Fitting a nanobody to an Alteromonas outer membrane beta-barrel protein

The site on this target, an outer membrane beta-barrel protein from Alteromonas, poses a problem of mixed chemistry. It is built mostly from strands, on which aromatic and aliphatic side chains lie among charged and polar ones. A binder must cover the greasy patches without burying polar groups that then have no partner. The binder here is a 124-residue nanobody. All structures and binding changes come from a model's prediction and rating of each interface, and none is measured.

Target sequence: MLVATLSIKQFENTPEGVPIRDSEAAAVRSDLFYFFEGEDFFQIALKYQNENAQNNVFDYTGIGMDLAYTYPLAVFSKPLKLTVAYQLDVRDYASEQDGGIGREDDRHVVEMSADYAIHNNVDIKLSTQYGDFASSVDGANYQETIAELGINVHF

Starting nanobody: QVQLVESGGGLVQPGGSLRLSCAASGFPISLLEFAWFRQAPGKEREGVSWLHGSPDYPTYVDSVKDRFTISRHNANNTVYLQMNMLKPEDTAIYYCAARPAYPRFFESDSPNYWGQGTQVTVSS

Co-folded model of the target and the binder:
């Protein structure tokens, strides 16, 4: 079974009672889901983001891709979902010629996670992710590993 | 964005049955998980039944287990709550709720959507 979605978000940062901050952001995301007969599924997302500020120093255009595979199973008669995911995001900041910082950043993240429906509206999530962050600016590269245990109460 | 409209409420005698409908629009229903809540007069809203997504996994509070059945019908974009052996204490406004069932990885937003409610009255 194949399912597709499209999401468009726009942001304006001029909160009431705060000094004027003129920035706008727009984001478009499209997801494609493919469900196998075993109820496992594959997900691909393409992402586009543009952020413009009043003085364009940190203006950027971003493109990205997310890939994920989720395998569902039952543990103690409750749903457990195992996921492996990969994210690529690239940002191009406004050129120095246009008053920007003139850099390009690449972000690669791999995540592995388990999400367990322990109760009707309570999930426990264990995740680990490894990120590799590269920049066109010297000395800005780094890697990180994050492990997280969380509880999600929903509804 | 996502709109939920409940229907099928009404007045019924104890021991009777009703089927509530939750019609969804604005998002693929196959990508949503659902819940039914109810609020009796003078009480806080309480959960009744949940339909976790893919595969569909229904759960119920103990007070309605074996009497209520939640189900999804993708062809007509509708979720149902079949309520059997109704009791006066089941009298309440019933609400349908939905949220995305599948993560959009690396996104933090997961908003809940609610319907307007439908009245169920079980009168002796």
């Amino acid at each position: 079974m194949l399912v597709a979605t499209l999401s468009i978000k726009q942001f304006e940062n001029t909160p009431e009672g705060v000094p004027i901050r003129d920035s706008e952001a727009a984001a478009v995301r499209s997801d494609l889901f493919y469900f196998f007969e075993g109820e496992d599924f594959f997900q691909i997302a393409l992402k586009y983001q543009n952020e413009n500020a009043q003085n364009n120093v940190f203006d950027y255009t971003g493109i990205g891709m997310d890939l994920a595979y989720t395998y569902p199973l039952a543990v103690f008669s409750k749903p457990l979902k195992l996921t492996v995911a990969y994210q690529l995001d690239v940002r191009d900041y406004a050129s120095e010629q246009d008053g920007g910082i003139g850099r390009e950043d690449d972000r690669h993240v791999v995540e592995m996670s388990a999400d367990y429906a322990i109760h009707n509206n309570v999930d426990i999530k264990l995740s680990t992710q490894y990120g590799d962050f590269a920049s066109s600016v010297d000395g800005a590269n780094y890697q990180e590993t994050i492990a997280e245990l969380g509880i999600n109460v929903h509804f | 964005q996502v709109q939920l409209v409940e229907s099928g409420g009404g007045l019924v005698q104890p021991g009777g049955s009703l089927r509530l409908s939750c019609a969804a629009s604005g998002f693929p229903i196959s990508l949503l998980e659902f819940a039914w809540f109810r609020q009796a007069p003078g009480k806080e809203r309480e959960g009744v039944s949940w339909l976790h997504g893919s595969p569909d996994y229904p759960t119920y509070v103990d007070s309605v287990k074996d009497r209520f059945t939640i189900s999804r019908h993708n062809a007509n974009n509708t979720v149902y709550l079949q309520m059997n052996m109704l009791k006066p204490e089941d009298t309440a406004i019933y609400y349908c709720a939905a949220r995305p069932a599948y993560p959009r990885f690396f996104e933090s937003d997961s908003p809940n959507y609610w319907g307007q409610g439908t009245q169920v009255t079980v009168s002796s």

Numbering is sequential along each chain and follows no antibody scheme. Mutations are always in the nanobody, and each mutant is compared with the template, the best design so far.

The first mutant changes Pro103 to Val in CDR3, where the proline only grazes target Gln43. It is predicted to bind far worse, and the model cannot place it reliably. So slight a contact does not explain the loss, but proline restricts the backbone and may hold the loop in shape.

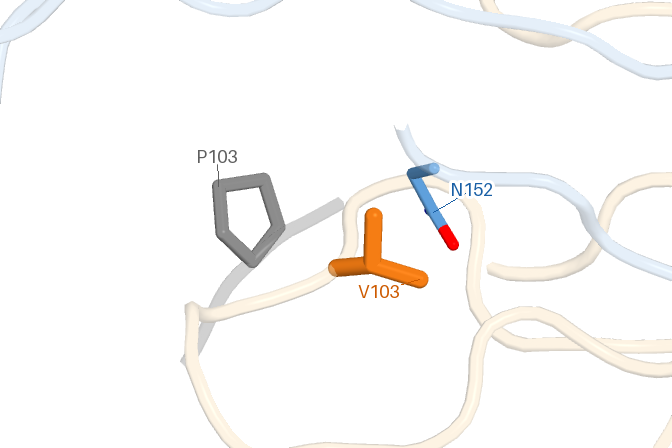
Pro103 to Val is laid onto the template's pose near target Asn152, with the old side chain gray, the new one orange and target residues blue. In every panel, a dashed line is a polar contact in that particular model; the description keeps to bonds found in a majority of the models.

Next, His52 goes to Tyr in CDR2. The histidine rests against target Asn120 and hydrogen bonds to its backbone. This mutant is predicted to bind about as well, so the template stays. Tyr52 lies against target Pro79 and Ala117, and nanobody Trp50 gains a hydrogen bond to target Asn121, which looks like an even trade.

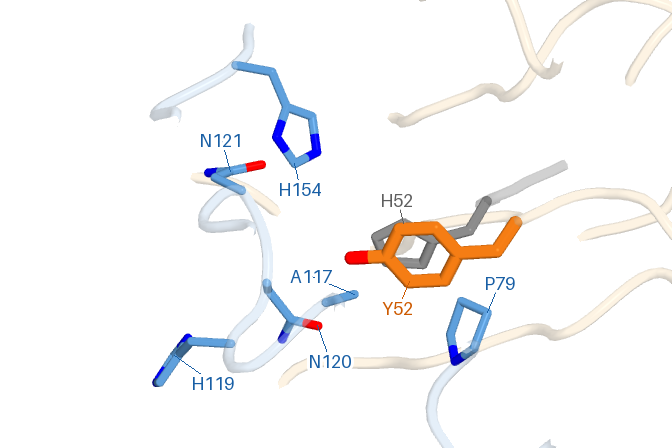
His52 to Tyr is shown with target Pro79, Ala117, Asn120 and Asn121.

Arg99 to Asn and Tyr102 to Ile come together in CDR3. Arg99 forms a salt bridge with target Asp123, hydrogen bonds to His154 and lies along His154 and Phe155, while Tyr102 meets target Phe33 and Phe41. The pair is predicted to bind far worse, with no dependable pose. Losing either the charge or the aromatic ring could be responsible.

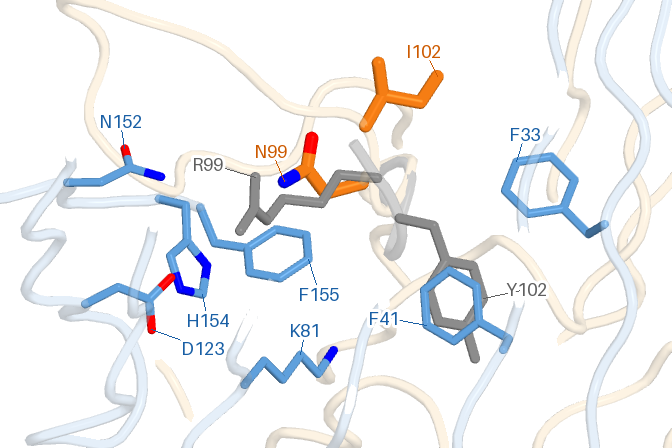
Arg99 to Asn and Tyr102 to Ile are overlaid on the template's pose, with target Phe33, Phe41, Asp123 and His154.

Another mutant combines Leu31 to Gln, Gly53 to Ala, Arg104 to Ser and Phe105 to Tyr. Leu31 touches target Val3, Phe33 and Phe35, and the Gly53 backbone hydrogen bonds to target Lys81. Arg104 sits near the similarly charged target Arg29, and Phe105 covers target Ala68, Thr83 and Ala85. Predicted binding is far worse, and no clear complex emerges. A polar amide on a greasy patch is a plausible cost, though no mutation is isolated.

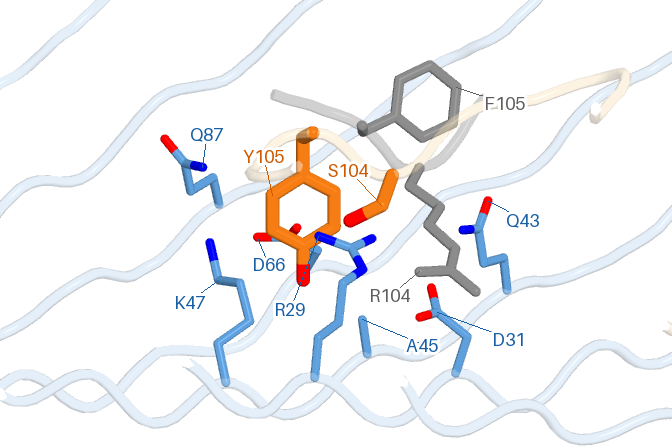
Arg104 to Ser and Phe105 to Tyr are overlaid on the template's pose, with target Arg29, Gln43, Asp66 and Gln87.

Leu31 to Arg then accompanies Glu33 to Asp, Tyr102 to Asn and Phe106 to Asp. Leu31 and Tyr102 share the patch around target Phe33, Glu33 brushes target His154 and Phe155, and Phe106 contacts target Asp66, Gln87, Val109 and Glu111. This mutant is also predicted to bind far worse and cannot be placed with confidence. Replacing so much hydrophobic surface with polar groups probably undermines packing.

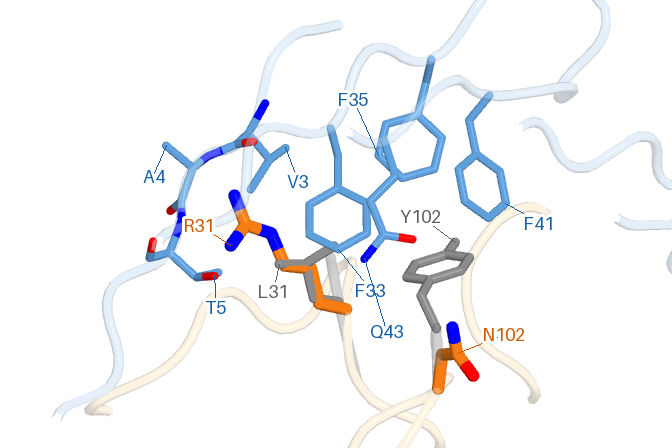
Leu31 to Arg and Tyr102 to Asn are overlaid on the template's pose, with target Val3, Phe33, Phe35 and Phe41.

His52 to Tyr returns alongside Arg99 to Lys, altering the residues that engage target Asn120 and Asp123, respectively. The mutant is predicted to bind far worse, and its pose is uncertain. Since Tyr52 alone is tolerated, suspicion falls on the lysine or the combination.

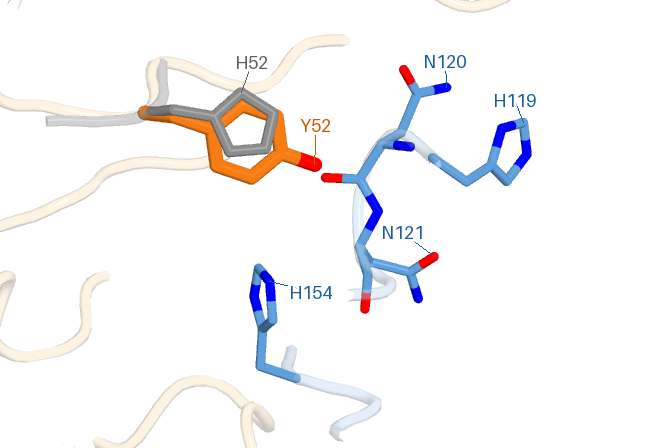
His52 to Tyr is overlaid on the template's pose, with target His119, Asn120, Asn121 and His154.

Pro55 to Ala alters a CDR2 residue that rests on target Glu39 and Pro72. Predicted binding is far worse, with no reliable placement. Alanine offers less surface and allows more backbone freedom, and either could matter.

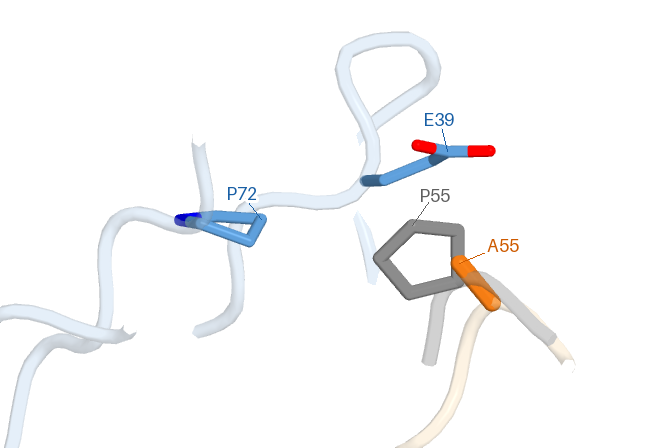
Pro55 to Ala is overlaid on the template's pose, with target Glu39 and Pro72.

Arg99 to Lys now appears alone, at the position contacting target Asp123, His154 and Phe155. It is predicted to bind far worse, again without a trustworthy pose, so the starting design remains the template. Positive charge is apparently insufficient. Arginine's flat guanidinium group can stack and donate hydrogen bonds in a geometry that lysine cannot copy.

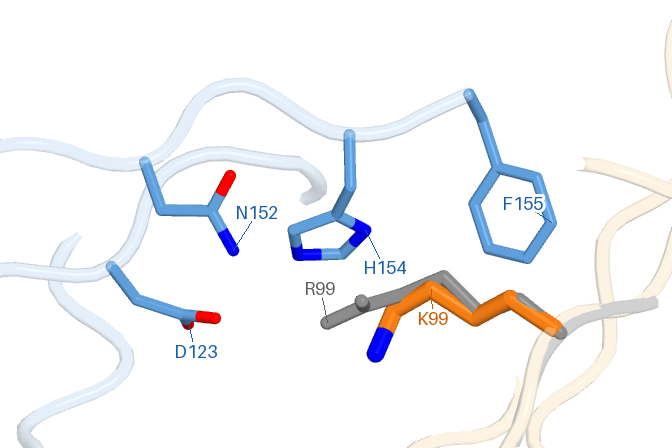
Arg99 to Lys is overlaid on the template's pose, with target Asp123, His154 and Phe155.

The next mutant carries Ser30 to Arg, Ser54 to Ala, Ala101 to Val and Arg104 to Phe. Ser30 skims target Met1 and Val3, Ser54 skims target Phe35, Glu39, Pro72 and Lys81, and Ala101 just reaches that same lysine. Arg104 lies close to target Arg29. This mutant is predicted to bind better and becomes the template.

The pose shifts. Phe104 spreads over target Gln43, Asp66, Ala68, Ala85 and Gln87, and its backbone hydrogen bonds to target Arg29. Arg30 lies on target Met1 and Phe35 and forms a salt bridge with Glu39. Ala54 meets target Pro72, while Val101 still makes little contact. Relieved repulsion and added packing probably help, but the credit belongs to the set.

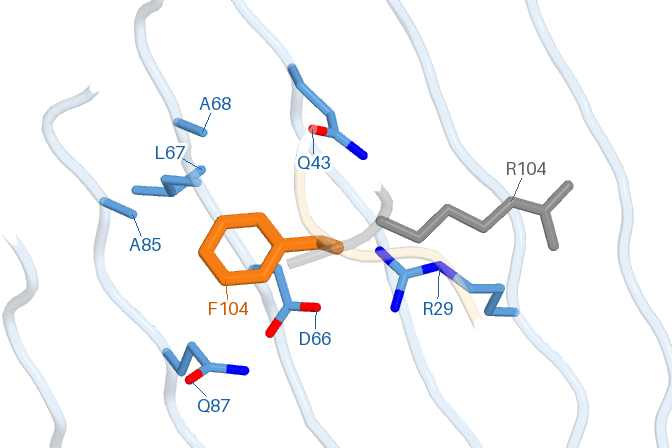
Arg104 to Phe is shown with target Arg29, Gln43, Asp66, Ala68, Ala85 and Gln87.

His52 to Met replaces a ring that now touches target Pro79, Ala117 and Asn120 and still bonds to the Asn120 backbone. Predicted binding is essentially unchanged, and the mutation is not kept. Methionine retains contact with target Ala117 and Asn120 without the hydrogen bond, suggesting that this bond is dispensable.

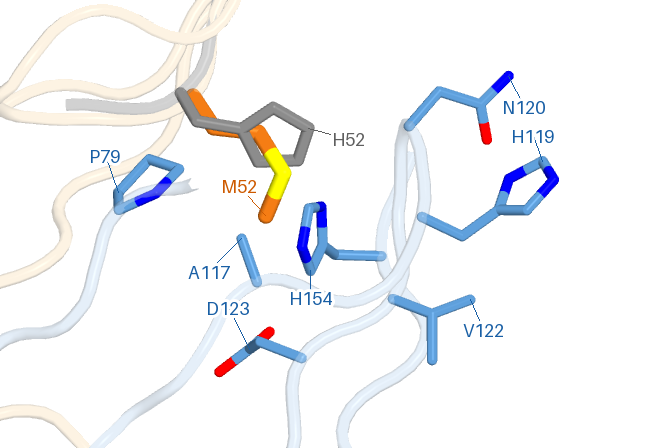
His52 to Met is shown with target Pro79, Ala117 and Asn120.

In CDR3, Arg99 to Thr joins Tyr102 to Trp, Pro103 to Leu and Asn112 to Ile. In the template, Arg99 and Tyr102 have their original partners, and Asn112 touches target Phe155. Pro103 now sits against target Phe41, Ala68 and Thr83, with a backbone hydrogen bond to Gln43. The mutant is predicted to bind far worse and finds no convincing pose. Earlier single mutations make the losses of Arg99 and Pro103 likely causes, leaving the other changes unjudged.

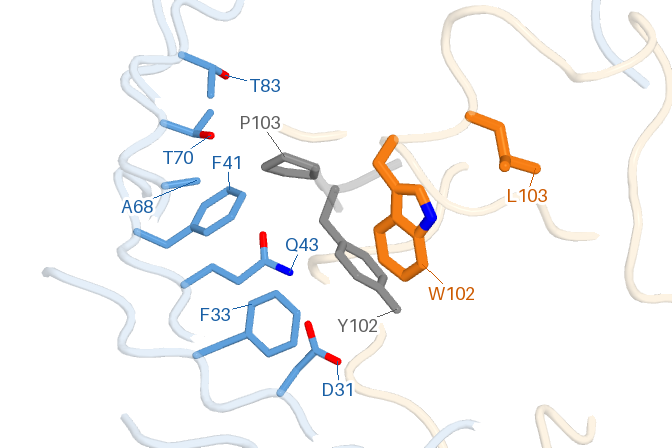
Tyr102 to Trp and Pro103 to Leu are overlaid on the template's pose, with target Phe33, Phe41, Gln43 and Ala68.

Tyr57 to Leu changes a CDR2 side chain lying across target Ser77, Lys78 and Pro79. It is predicted to bind better and is carried forward. Leu57 contacts target Ala74, Lys78 and Pro79. Nanobody Glu33 settles against target Phe155 and nanobody Trp50 bonds to target Asn121, although the nanobody's Arg30 salt bridge and His52 hydrogen bond lapse. The smaller, branched side chain may let the surrounding surface fit more closely.

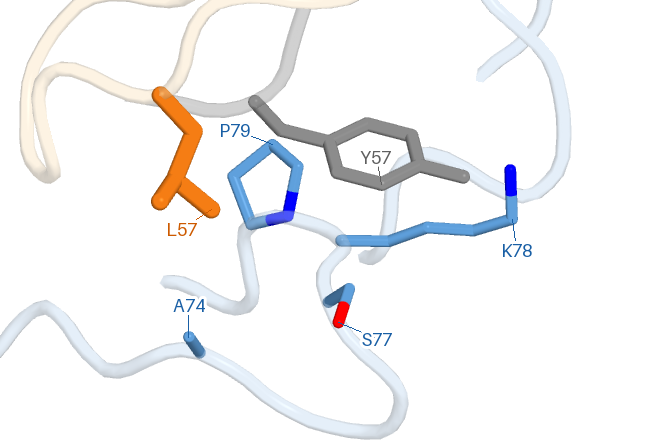
Tyr57 to Leu is shown with target Ala74, Ser77, Lys78 and Pro79.

His52 to Tyr is then paired with Gly53 to Pro. Here the histidine touches target Pro79 and Asn120, and the glycine hardly reaches target Lys81. Predicted to bind better, this pair becomes the template. Tyr52 rests on target Pro79 and Ala117 and hydrogen bonds to Asp123, and nanobody Arg30 regains its salt bridge. Pro53 makes no lasting target contact, but may stiffen the loop and help aim the tyrosine. Tyr52 alone is neutral in the starting design, so the gain could reflect the proline, the altered surroundings or both.

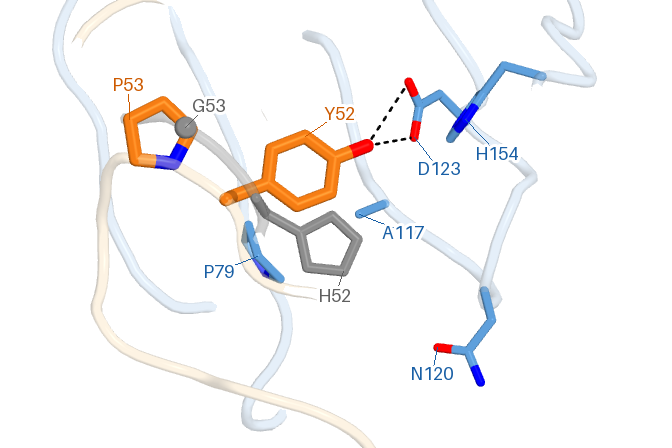
His52 to Tyr and Gly53 to Pro are shown with target Pro79, Ala117 and Asp123.

Pro55 to Tyr comes with Thr59 to Gln. The proline now nestles against target Leu73, Ala74 and Pro79, and the threonine hydrogen bonds to target Asn120. The mutant is predicted to bind worse and is set aside. Tyr55 touches target Glu39 and Leu73 and bonds to the Pro72 backbone, while Gln59 bonds to target Lys78 and the Ser77 backbone. Nanobody Tyr52, however, loses its bond to target Asp123. The new hydrogen bonds may come at the expense of the loop's seating.

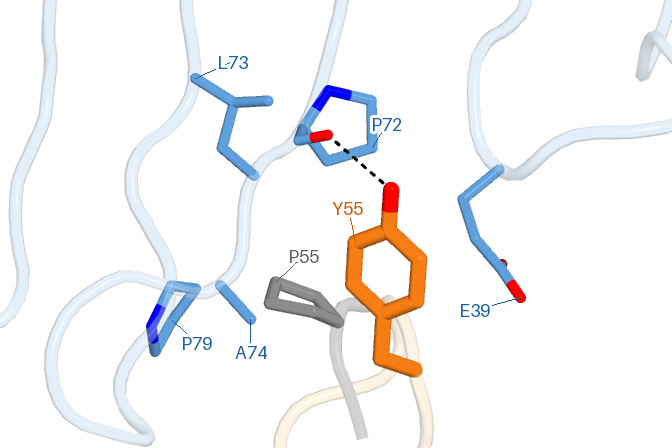
Pro55 to Tyr is shown with target Glu39, Pro72, Leu73, Ala74 and Pro79.

Arg99 to Lys is repeated on this template, where the arginine still engages target Asp123, His154 and Phe155. It is predicted to bind worse, though less drastically than before, and arginine stays. Lys99 still lies against target His154 and Phe155 but makes neither the salt bridge nor the hydrogen bond, and nanobody Tyr52 also releases target Asp123. This supports the inference that the guanidinium group organizes the local polar contacts.

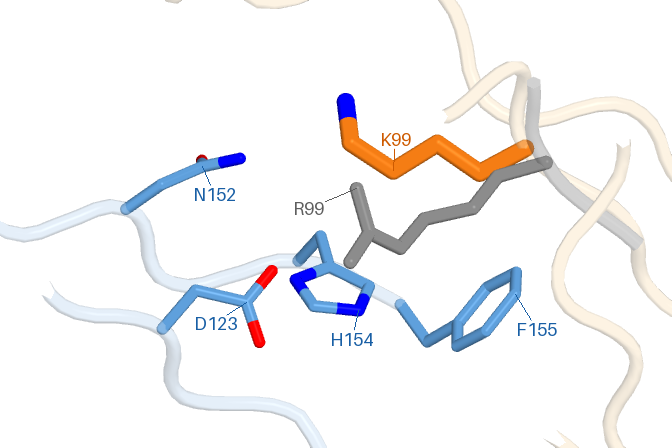
Arg99 to Lys is shown with target Asp123, His154 and Phe155.

Pro55 to Phe is combined with Leu57 to Phe. The proline contacts target Leu73, Ala74 and Pro79, and the leucine contacts target Ala74, Ser77 and Lys78. This pair is predicted to bind worse, leaving the template in place. Phe55 meets target Glu39, Pro72 and Leu73, while Phe57 keeps only target Ala74 and Ser77. The nanobody loses its Arg30 salt bridge and Tyr52 hydrogen bond, perhaps because the added bulk displaces CDR2.

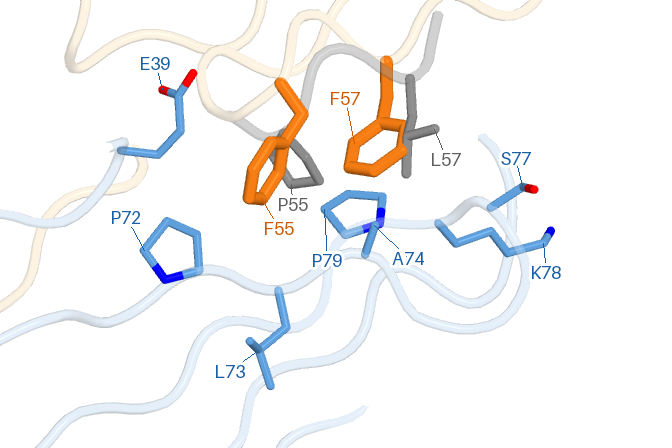
Pro55 to Phe and Leu57 to Phe are shown with target Glu39, Pro72, Leu73, Ala74 and Ser77.

The best design overall therefore carries Ser30 to Arg, His52 to Tyr, Gly53 to Pro, Ser54 to Ala, Tyr57 to Leu, Ala101 to Val and Arg104 to Phe. It is predicted to bind far better than the start, with a confidently modelled interface.

Final nanobody: QVQLVESGGGLVQPGGSLRLSCAASGFPIRLLEFAWFRQAPGKEREGVSWLYPAPDLPTYVDSVKDRFTISRHNANNTVYLQMNMLKPEDTAIYYCAARPVYPFFFESDSPNYWGQGTQVTVSS

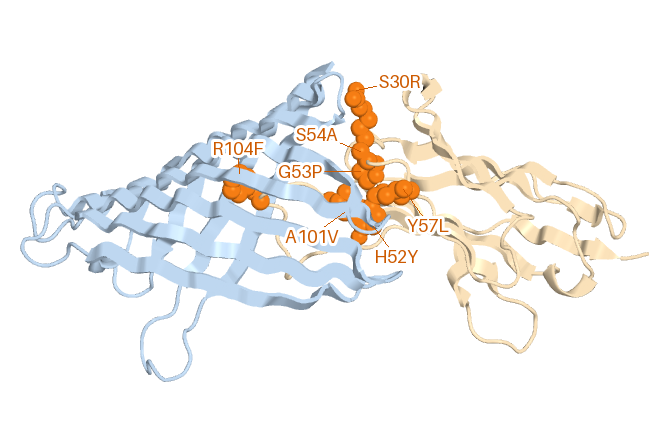
The whole complex is shown with the target pale blue, the nanobody pale orange and side chains that differ from the start as orange spheres.

The predictions favor a binder with arginine at 99, reaching target Asp123 and His154, and prolines at 55 and 103, which probably shape the loops as well as pack. Single mutations support these choices, as they do leucine over tyrosine at 57. The modelled complex also buries target Phe155 against nanobody Ala35, Phe37, Ala97 and Trp114, and covers target Phe33 and Phe41 with nanobody Leu31 and Tyr102.

With less certainty, because they arrive in groups, the predictions favor an uncharged aromatic at nanobody position 104 beside target Arg29, arginine at 30 facing target Glu39, and tyrosine at the otherwise tolerant position 52, followed by proline. They disfavor replacing Arg99, even with lysine, removing Pro55 or Pro103, and combinations that put polar groups on the aromatic patch or bulky rings at 55 and 57.